The target is an FHA domain-containing protein from Pseudomonadota, possibly just one domain of it: MALTDVQKADVDAPYIDGELIPVPAAAGELIPAGTIVCINADGLAVGGQVAPDLVYAGRAEERADNTGGGNGDIPVLVRRHKAFRWANDGTVTQAALGKRIFILDNRTLTNAAGIDDTTHSPSGVVVMLASDGVWTE

The starting design is an 83-residue helical minibinder: DYRKAMRRIREMYYFLKYYIYYKKKKKKKKDDDDDDDDKYIKIMIKSFIKYLENKLKKFKNEGYDEDAIKEIENMIEELKKLL

In silico complex, binder last:
Amino acid sequence: MALTDVQKADVDAPYIDGELIPVPAAAGELIPAGTIVCINADGLAVGGQVAPDLVYAGRAEERADNTGGGNGDIPVLVRRHKAFRWANDGTVTQAALGKRIFILDNRTLTNAAGIDDTTHSPSGVVVMLASDGVWTE
Amino acid sequence: DYRKAMRRIREMYYFLKYYIYYKKKKKKKKDDDDDDDDKYIKIMIKSFIKYLENKLKKFKNEGYDEDAIKEIENMIEELKKLL
């Protein structure tokens, strides 16, 4: 397939430093420091959990306590672009390297048989499996 | 340490400014007003202003460096202009 004239041209795809971002917390959420943060369909931060259609966002830089608040009343500070270690539920093996597996709770990942994106949300990409846990980006 | 806190604050502040700038640039090209994007952007700004106001109160109560306090005050003022 030959490129069009537009596709042959260089483009200015700008970038920014987004390693720590503030994402508005969903109403009633409590997100402890160091835990998995996801973004729901409304663009609001929720904790890692068993649910479909959440987007893994990163690790909570500090505790965010929105348990009496409405949508967006405070932000979750999400640390990104790092390898973070999560707990292995016992089902994650070296076969998961380079893949996204699934979020089981706000600190635990799973690759158990029968789990897929219809019931669970994908994790970050597995970059290292060690005796201390599963490291993802 | 307030220096580490200020680095975090600056990083998030500039992320929000760049995010808003690129959203406006895209809308200017289409010249079409989308309420959903504007509502979400305002939620992001308001939530971060709340975070900055809480940090400002803490910095003032703990007697932190006046330059850091002024920097946070300026950030809040600039973000409010975008609402």
């Amino acid at each position: 397939m030959a490129l069009t004239d537009v596709q042959k041209a260089d483009v200015d795809a700008p970038y920014i430093d987004g390693e720590l971002i503030p994402v508005p917390a969903a109403a009633g959420e409590l997100i402890p420091a160091g835990t998995i943060v996801c973004i729901n369909a409304d663009g609001l931060a929720v904790g890692g959990q068993v649910a479909p259609d959440l987007v893994y966002a990163g690790r909570a830089e500090e505790r965010a306590d929105n348990t009496g608040g409405g949508n967006g009343d405070i932000p979750v500070l999400v640390r990104r672009h790092k390898a973070f270690r999560w707990a292995n539920d016992g089902t994650v093996t070296q076969a998961a390297l380079g893949k996204r597996i699934f979020i089981l709770d706000n600190r635990t990942l799973t690759n158990a048989a029968g789990i897929d994106d219809t019931t669970h949300s994908p994790s970050g990409v597995v970059v290292m499996l060690a005796s201390d846990g599963v490291w993802t980006e | 340490d307030y220096r580490k806190a200020m680095r975090r604050i600056r990083e998030m502040y500039y992320f929000l400014k760049y995010y808003i700038y690129y959203k406006k640039k895209k809308k200017k090209k289409k010249d079409d007003d989308d309420d959903d994007d504007d509502k979400y952007i305002k939620i992001m700004i308001k939530s971060f202003i709340k975070y900055l106001e809480n940090k400002l109160k803490k910095f003032k109560n703990e007697g932190y460096d006046e330059d850091a306090i002024k920097e946070i005050e300026n950030m809040i003022e600039e973000l409010k202009k975008l609402l």

The site is a patch of strands and loops. Target residues L20, I21, P22, P24, P75 and L77 form its nonpolar center, bordered by a loop carrying P14, I16 and D17 and by the acidic pair E61 and E62. The binder meets it with its first two helices.

Nothing here is measured in a lab: the structures are predicted, and each effect is judged by how the model rates the interface. Every design is made from the best one so far, called the reference, and compared with it.

## Design 1: Y13F

Binder Y13 sits in helix 1 and has no lasting contact with the target. What happens when Y13F removes its hydroxyl?

The mutation is predicted to be neutral. F13 also stays clear of the target, so the hydroxyl probably matters little to the interface. The starting design remains the reference.

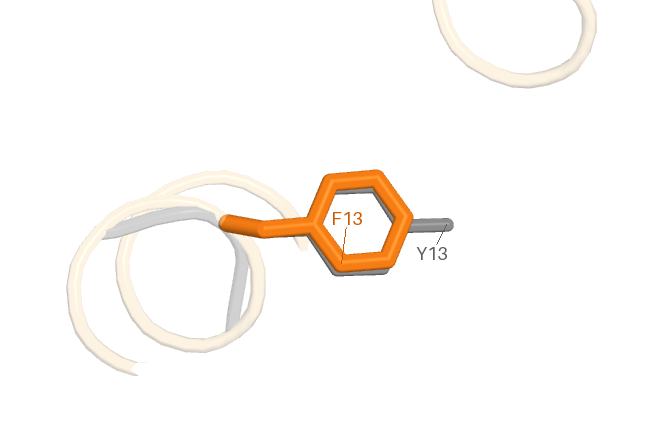
Y13F has no target residue near enough to draw; in the close-ups, old side chains are gray, new ones orange and target residues blue. The close-ups each come from a single predicted structure, whose polar contacts are dashed; a bond that most other predictions lack is treated as absent in the text.

## Design 2: I9M

Binder I9, also in helix 1, makes no steady target contact. How does I9M, which swaps a branched side chain for a flexible one, fare?

It comes out behind in the prediction and is dropped. M9 does not engage the target either. Elsewhere, binder K50 gains a salt bridge to target D73, while binder E11 loses its hydrogen bond to the target's L20 backbone and binder S47 leaves target P24. Altered packing within the binder may shift how its helices sit.

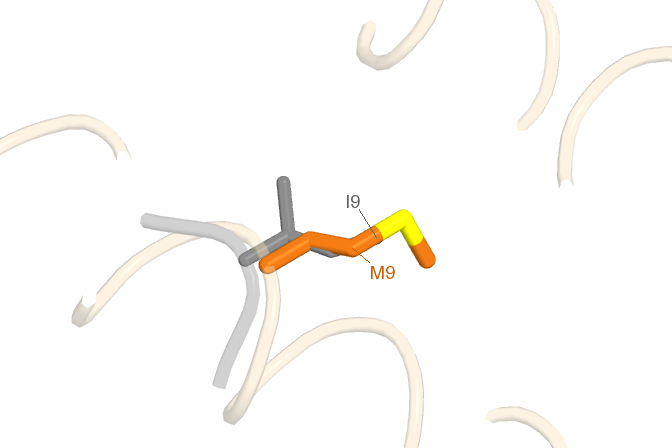
I9M is shown with no target residue close by.

## Design 3: L16I

Binder L16 lies in helix 1 without consistently touching the target. Does moving its branch point with L16I matter?

The prediction is essentially unchanged, so the reference stays. The new isoleucine rests against target P22, which shows that an added contact need not bring a predicted gain.

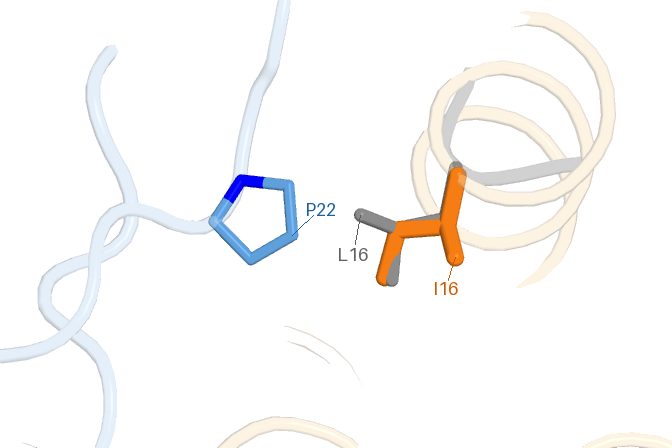
L16I is shown beside target P22.

## Design 4: E11A/Y18F/I43E

In helix 1, binder E11 hydrogen-bonds to the backbone of target E19 and L20, and binder Y18 leans on target I16. In helix 2, binder I43 covers target P24. What does E11A/Y18F/I43E do?

It is predicted to be strongly deleterious and is discarded. The model cannot place the binder reliably, so no new contacts can be read. Alanine cannot make the glutamate's hydrogen bonds, and a charge beside target P24 may be costly, but the mutations are not tested separately.

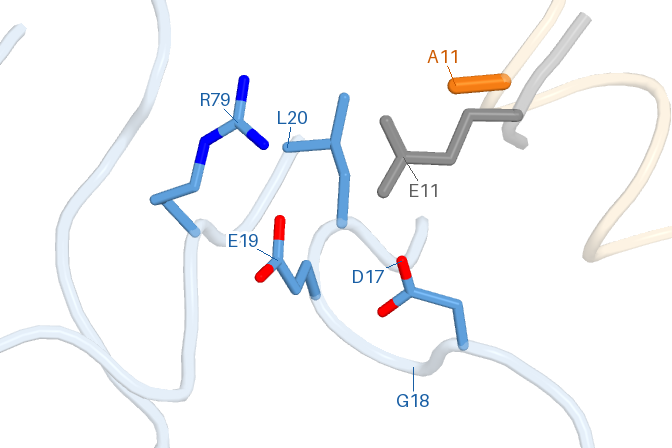
E11A is shown with target D17, G18, E19, L20 and R79.

## Design 5: R8Y/M12T/Y18N

Along helix 1, binder R8 forms salt bridges with target E61 and E62, binder M12 spans target L20, I21, P22 and L77, and binder Y18 touches target I16. Where does R8Y/M12T/Y18N land?

It comes out about level with the reference and is not kept. Binder Y8 lies against target L20, E61 and E62 without salt bridges, and the smaller T12 reaches only target I21 and P22. Binder N18 hydrogen-bonds to the backbone of target D17. Gains and losses may cancel.

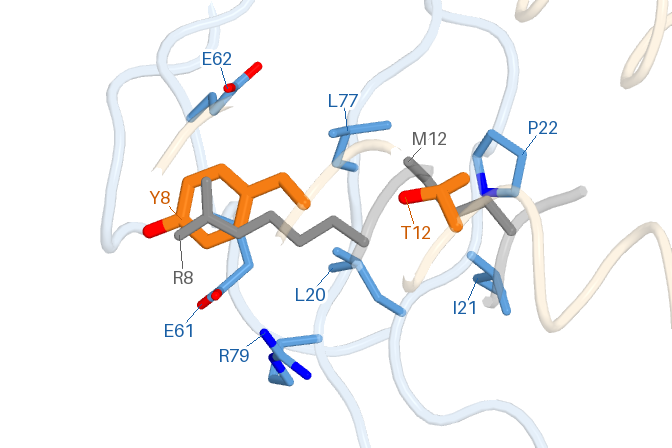
R8Y/M12T is shown with target L20, I21, P22, E61, E62, L77 and R79.

## Design 6: E11H/F15I/Y22F

Binder E11 holds the target backbone at E19 and L20. Further along helix 1, binder F15 covers target I16 and I21, and binder Y22 meets target P14. What follows from E11H/F15I/Y22F?

The result is a far poorer predicted binder, with no trustworthy placement, and the reference stands. Losing the glutamate's hydrogen bonds or the broad ring at position 15 could each contribute.

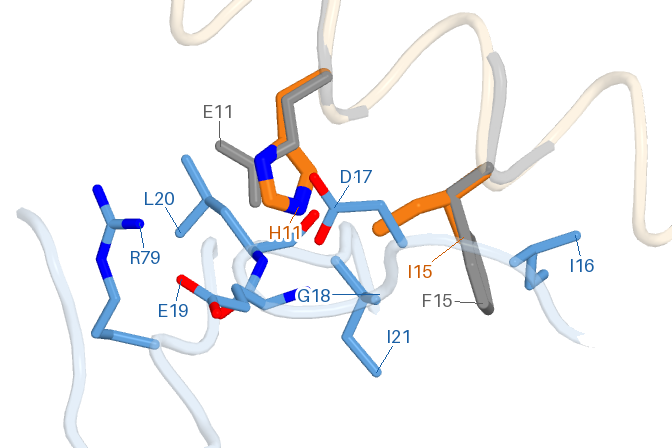
E11H/F15I is laid onto the reference pose, with target I16 through I21 and R79.

## Design 7: F15L/Y22L/K55M

Binder F15 and Y22 lay their rings on target I16, I21 and P14, while binder K55 in helix 2 only grazes target E62. How does F15L/Y22L/K55M compare?

It is predicted to destabilize the complex greatly and is set aside. The model finds no convincing arrangement for it. Leucine keeps the nonpolar character of the rings, so their size and shape may matter, although K55M could share the blame.

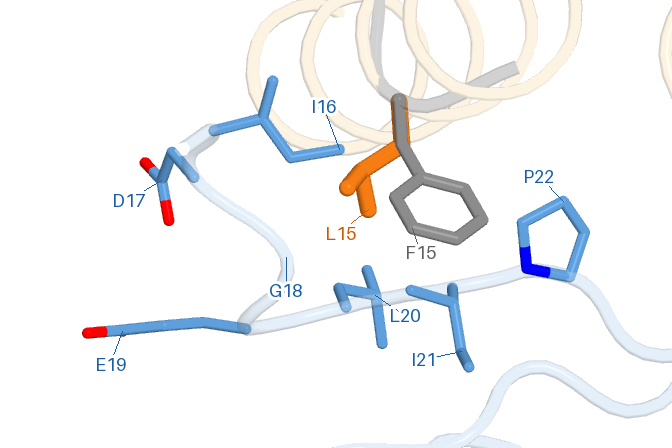
F15L is overlaid on the reference pose, with target I16 through P22.

## Design 8: E11N/F15L/Y51W

Binder Y51 in helix 2 rests on target P75 and L77. Binder E11 bonds to the target backbone, and binder F15 covers target I16 and I21. What is the effect of E11N/F15L/Y51W?

This design is inferior by the score and is not carried forward. Binder W51 keeps the tyrosine's packing and adds a hydrogen bond to target E62. However, binder N11 merely brushes target I16 and D17, binder L15 retains only target I21, and binder R8 loses its salt bridge to target E62. A looser helix 1 plausibly outweighs any gain in helix 2.

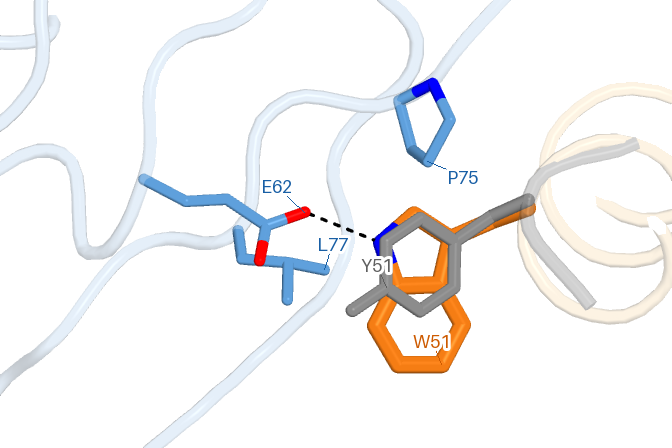
Y51W is shown with target E62, P75 and L77.

## Design 9: R8N/M12F/Y51W

Binder R8 pairs with target E61 and E62, binder M12 sits over the nonpolar center, and binder Y51 touches target P75 and L77. How does the complex respond to R8N/M12F/Y51W?

The design falls far behind in the prediction, leaving the reference in place and no reliable contacts to inspect. Design 5 tolerates losing the arginine's salt bridges, so suspicion falls on a rigid phenylalanine crowding the center, though nothing isolates it.

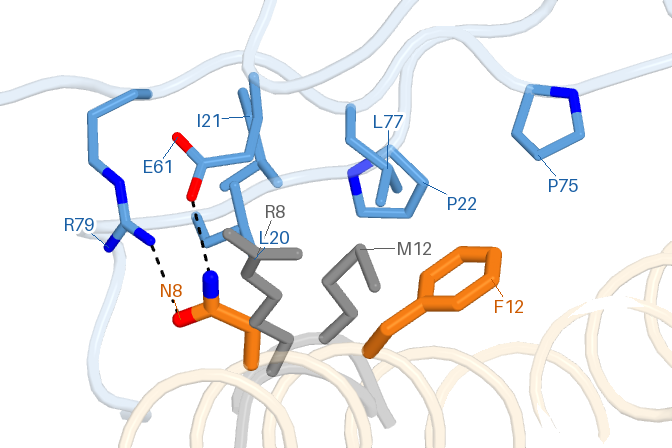
R8N/M12F is shown with target L20, I21, P22, E61, P75, L77 and R79.

## Design 10: F15W

Binder F15 contacts target I16 and I21. What happens when F15W enlarges its ring?

The mutation is predicted to be beneficial, and this design becomes the reference. Binder W15 lies on target I21 and P22, while packing is lost between binder E11 and target L20 and between binder Y22 and target P14. The broad indole probably covers the nonpolar strand better, consistent with the poor showing of designs carrying leucine or isoleucine here.

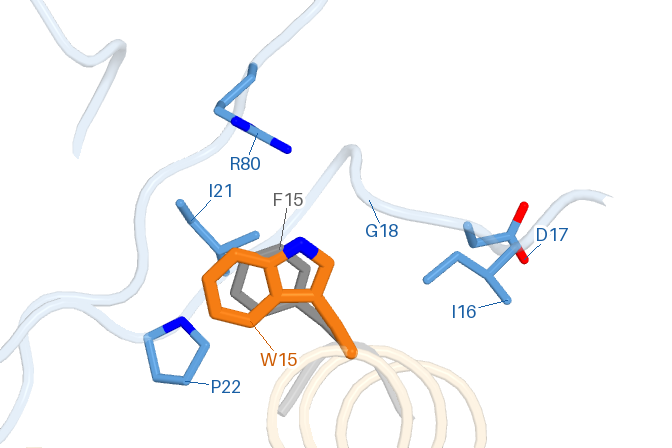
F15W is shown with target I16, D17, G18, I21, P22 and R80.

## Design 11: I69V

Binder I69 belongs to helix 3 and has no steady partner on the target. Does trimming a methyl group with I69V register?

It makes no appreciable difference to the prediction and is not retained. V69 is likewise off the interface, which probably explains the tolerance.

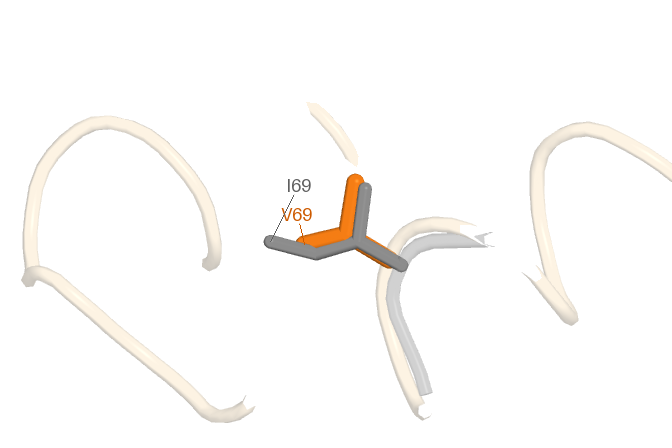
I69V is shown with no target residue in range.

## Design 12: M44D

Binder M44 in helix 2 presses against target P24. What does M44D, which puts a short acidic side chain there, change?

On its own, it is predicted to destabilize the complex severely, so methionine stays. The binder no longer has a dependable modelled position. Burying a carboxylate against proline would cost it its water without supplying a partner, and aspartate also tends to weaken helices. Either could explain the result.

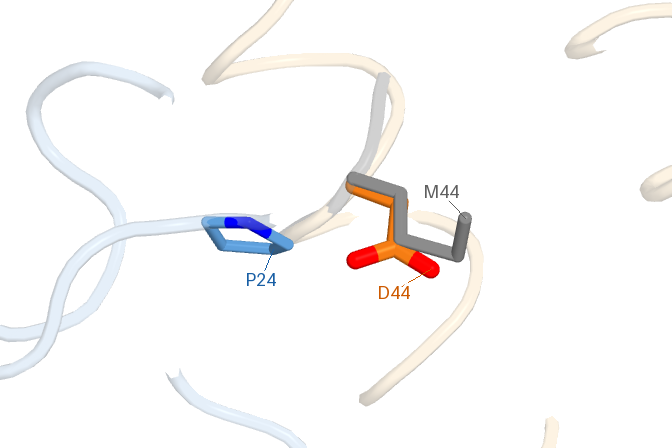
M44D is laid onto the reference pose beside target P24.

## Design 13: Y21K

Binder Y21 in helix 1 makes no persistent target contact. Does introducing a positive charge with Y21K have an effect?

The two designs are about even by the score, and the reference is unchanged. K21 finds no steady partner either, suggesting that this position contributes little to the interface.

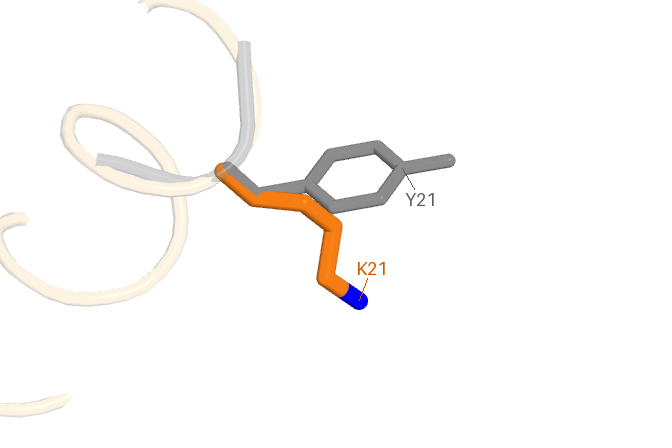
Y21K is shown with no target residue near enough to appear.

## Design 14: M12F/I43F/F48Y

Binder M12 touches target L20, I21, P22 and L77. In helix 2, binder I43 and F48 touch target P24 and P22, respectively. How do the larger side chains of M12F/I43F/F48Y fare?

They make a much poorer predicted binder, which the model cannot dock with confidence, and none is kept. Overcrowding is a reasonable guess. Both designs containing M12F fare very badly, although each carries other mutations.

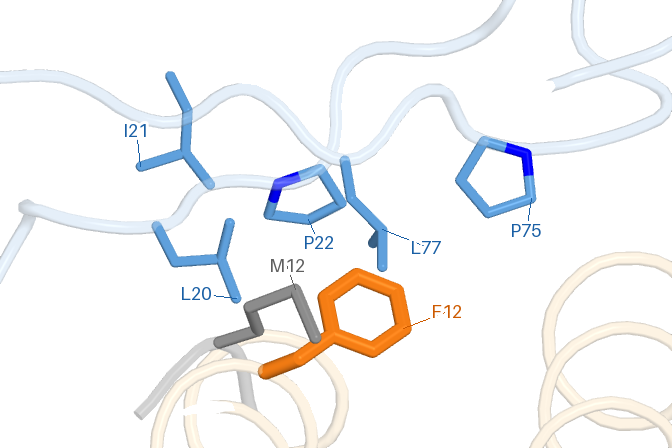
M12F is shown with target L20, I21, P22, P75 and L77.

## Design 15: M12V/D33K/I43M

Binder M12 covers the nonpolar center and binder I43 touches target P24, while binder D33, earlier in helix 2, has no steady target contact. What comes of M12V/D33K/I43M?

It comes out ahead in the prediction, and all three mutations join the reference. Binder V12 touches target L20, P22 and L77, and binder M43 extends across target P24, L44 and G72. Binder E11 gains a salt bridge to target R79, though it also approaches the like-charged target E19, and binder F48 leaves target P22. A compact residue at the center and a flexible one at the edge may fit better together, but the credit cannot be divided.

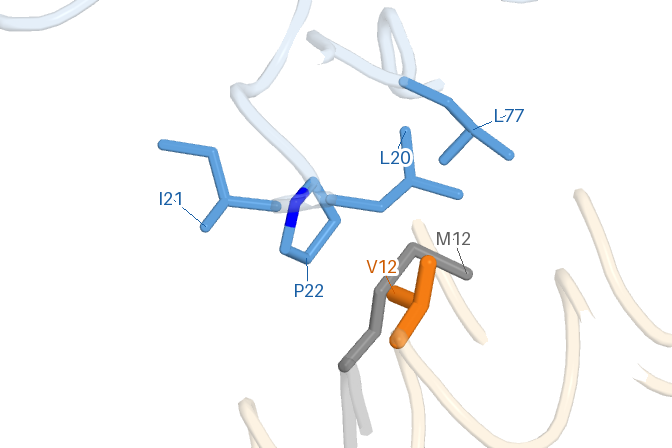
M12V is shown with target L20, I21, P22 and L77.

## Design 16: D31G

Binder D31 sits in a loop, with no regular contact to the target. What does removing its side chain with D31G do?

The effect is predicted to be neutral, so the reference keeps aspartate. G31 does not engage the target either, and the interface seems indifferent to this change in charge and flexibility.

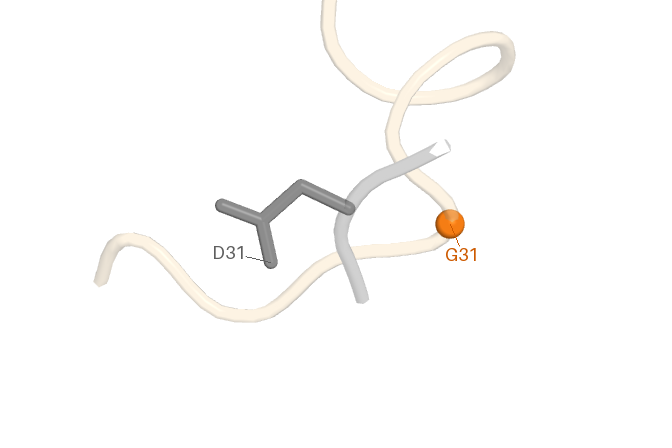
D31G is shown with the old binder laid onto the new pose and no target residue nearby.

## Design 17: V12T/Y18Q/K27I

Binder V12 contacts target L20, P22 and L77, binder Y18 rests on target I16, and binder K27 lies in a loop off the interface. How does V12T/Y18Q/K27I turn out?

It is predicted to stabilize the complex and becomes the reference. Binder T12 sits on target I21 and P22. Binder Q18 keeps the contact with target I16 and adds a hydrogen bond to the target's D17 backbone. Binder W15 now reaches target G18, and binder L16 and M44 meet target P22, although binder E11 loses its bond to the target's E19 backbone. Glutamine may help by combining packing with the hydrogen bond that asparagine makes in design 5, but its share is not isolated.

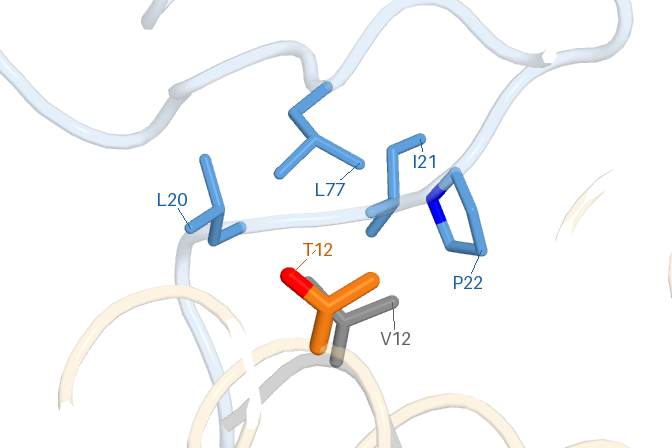
V12T is shown with target L20, I21, P22 and L77.

## What the predictions favor

The best design overall carries M12T/F15W/Y18Q/K27I/D33K/I43M and is a far better predicted binder than the start, with a confidently modelled interface: DYRKAMRRIRETYYWLKQYIYYKKKKIKKKDDKDDDDDKYIKMMIKSFIKYLENKLKKFKNEGYDEDAIKEIENMIEELKKLL

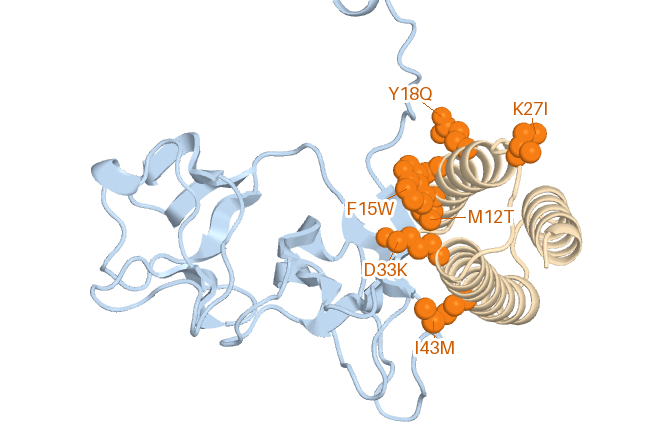
The final complex has the target in pale blue, the binder in pale orange and the side chains that differ from the start as orange spheres.

In helix 1, the predictions favor a large aromatic at binder position 15, where tryptophan over target I21 and P22 is the only gain traced to a single mutation. The better designs pair it with a compact valine or threonine at 12, and the best has a glutamine at 18 that reaches the target backbone. Around this center, binder R8 pairs with target E61 and E62, though it appears replaceable, and binder E11 pairs with target R79.

In helix 2, they favor nonpolar side chains over target P24, with methionine at binder positions 43 and 44. Binder Y40 bonds to the backbone of target G43, binder S47 and Y51 cover the region around target P75, and binder Y51 and K55 engage target E62, although none of these is tested alone.

The clearest thing to avoid is aspartate at binder position 44. Designs with phenylalanine at 12, an aliphatic residue at 15 or a replacement for E11 also fall behind, always alongside other mutations. Changes away from the interface are mostly predicted to be neutral, but I9M shows that even a residue without target contacts can matter.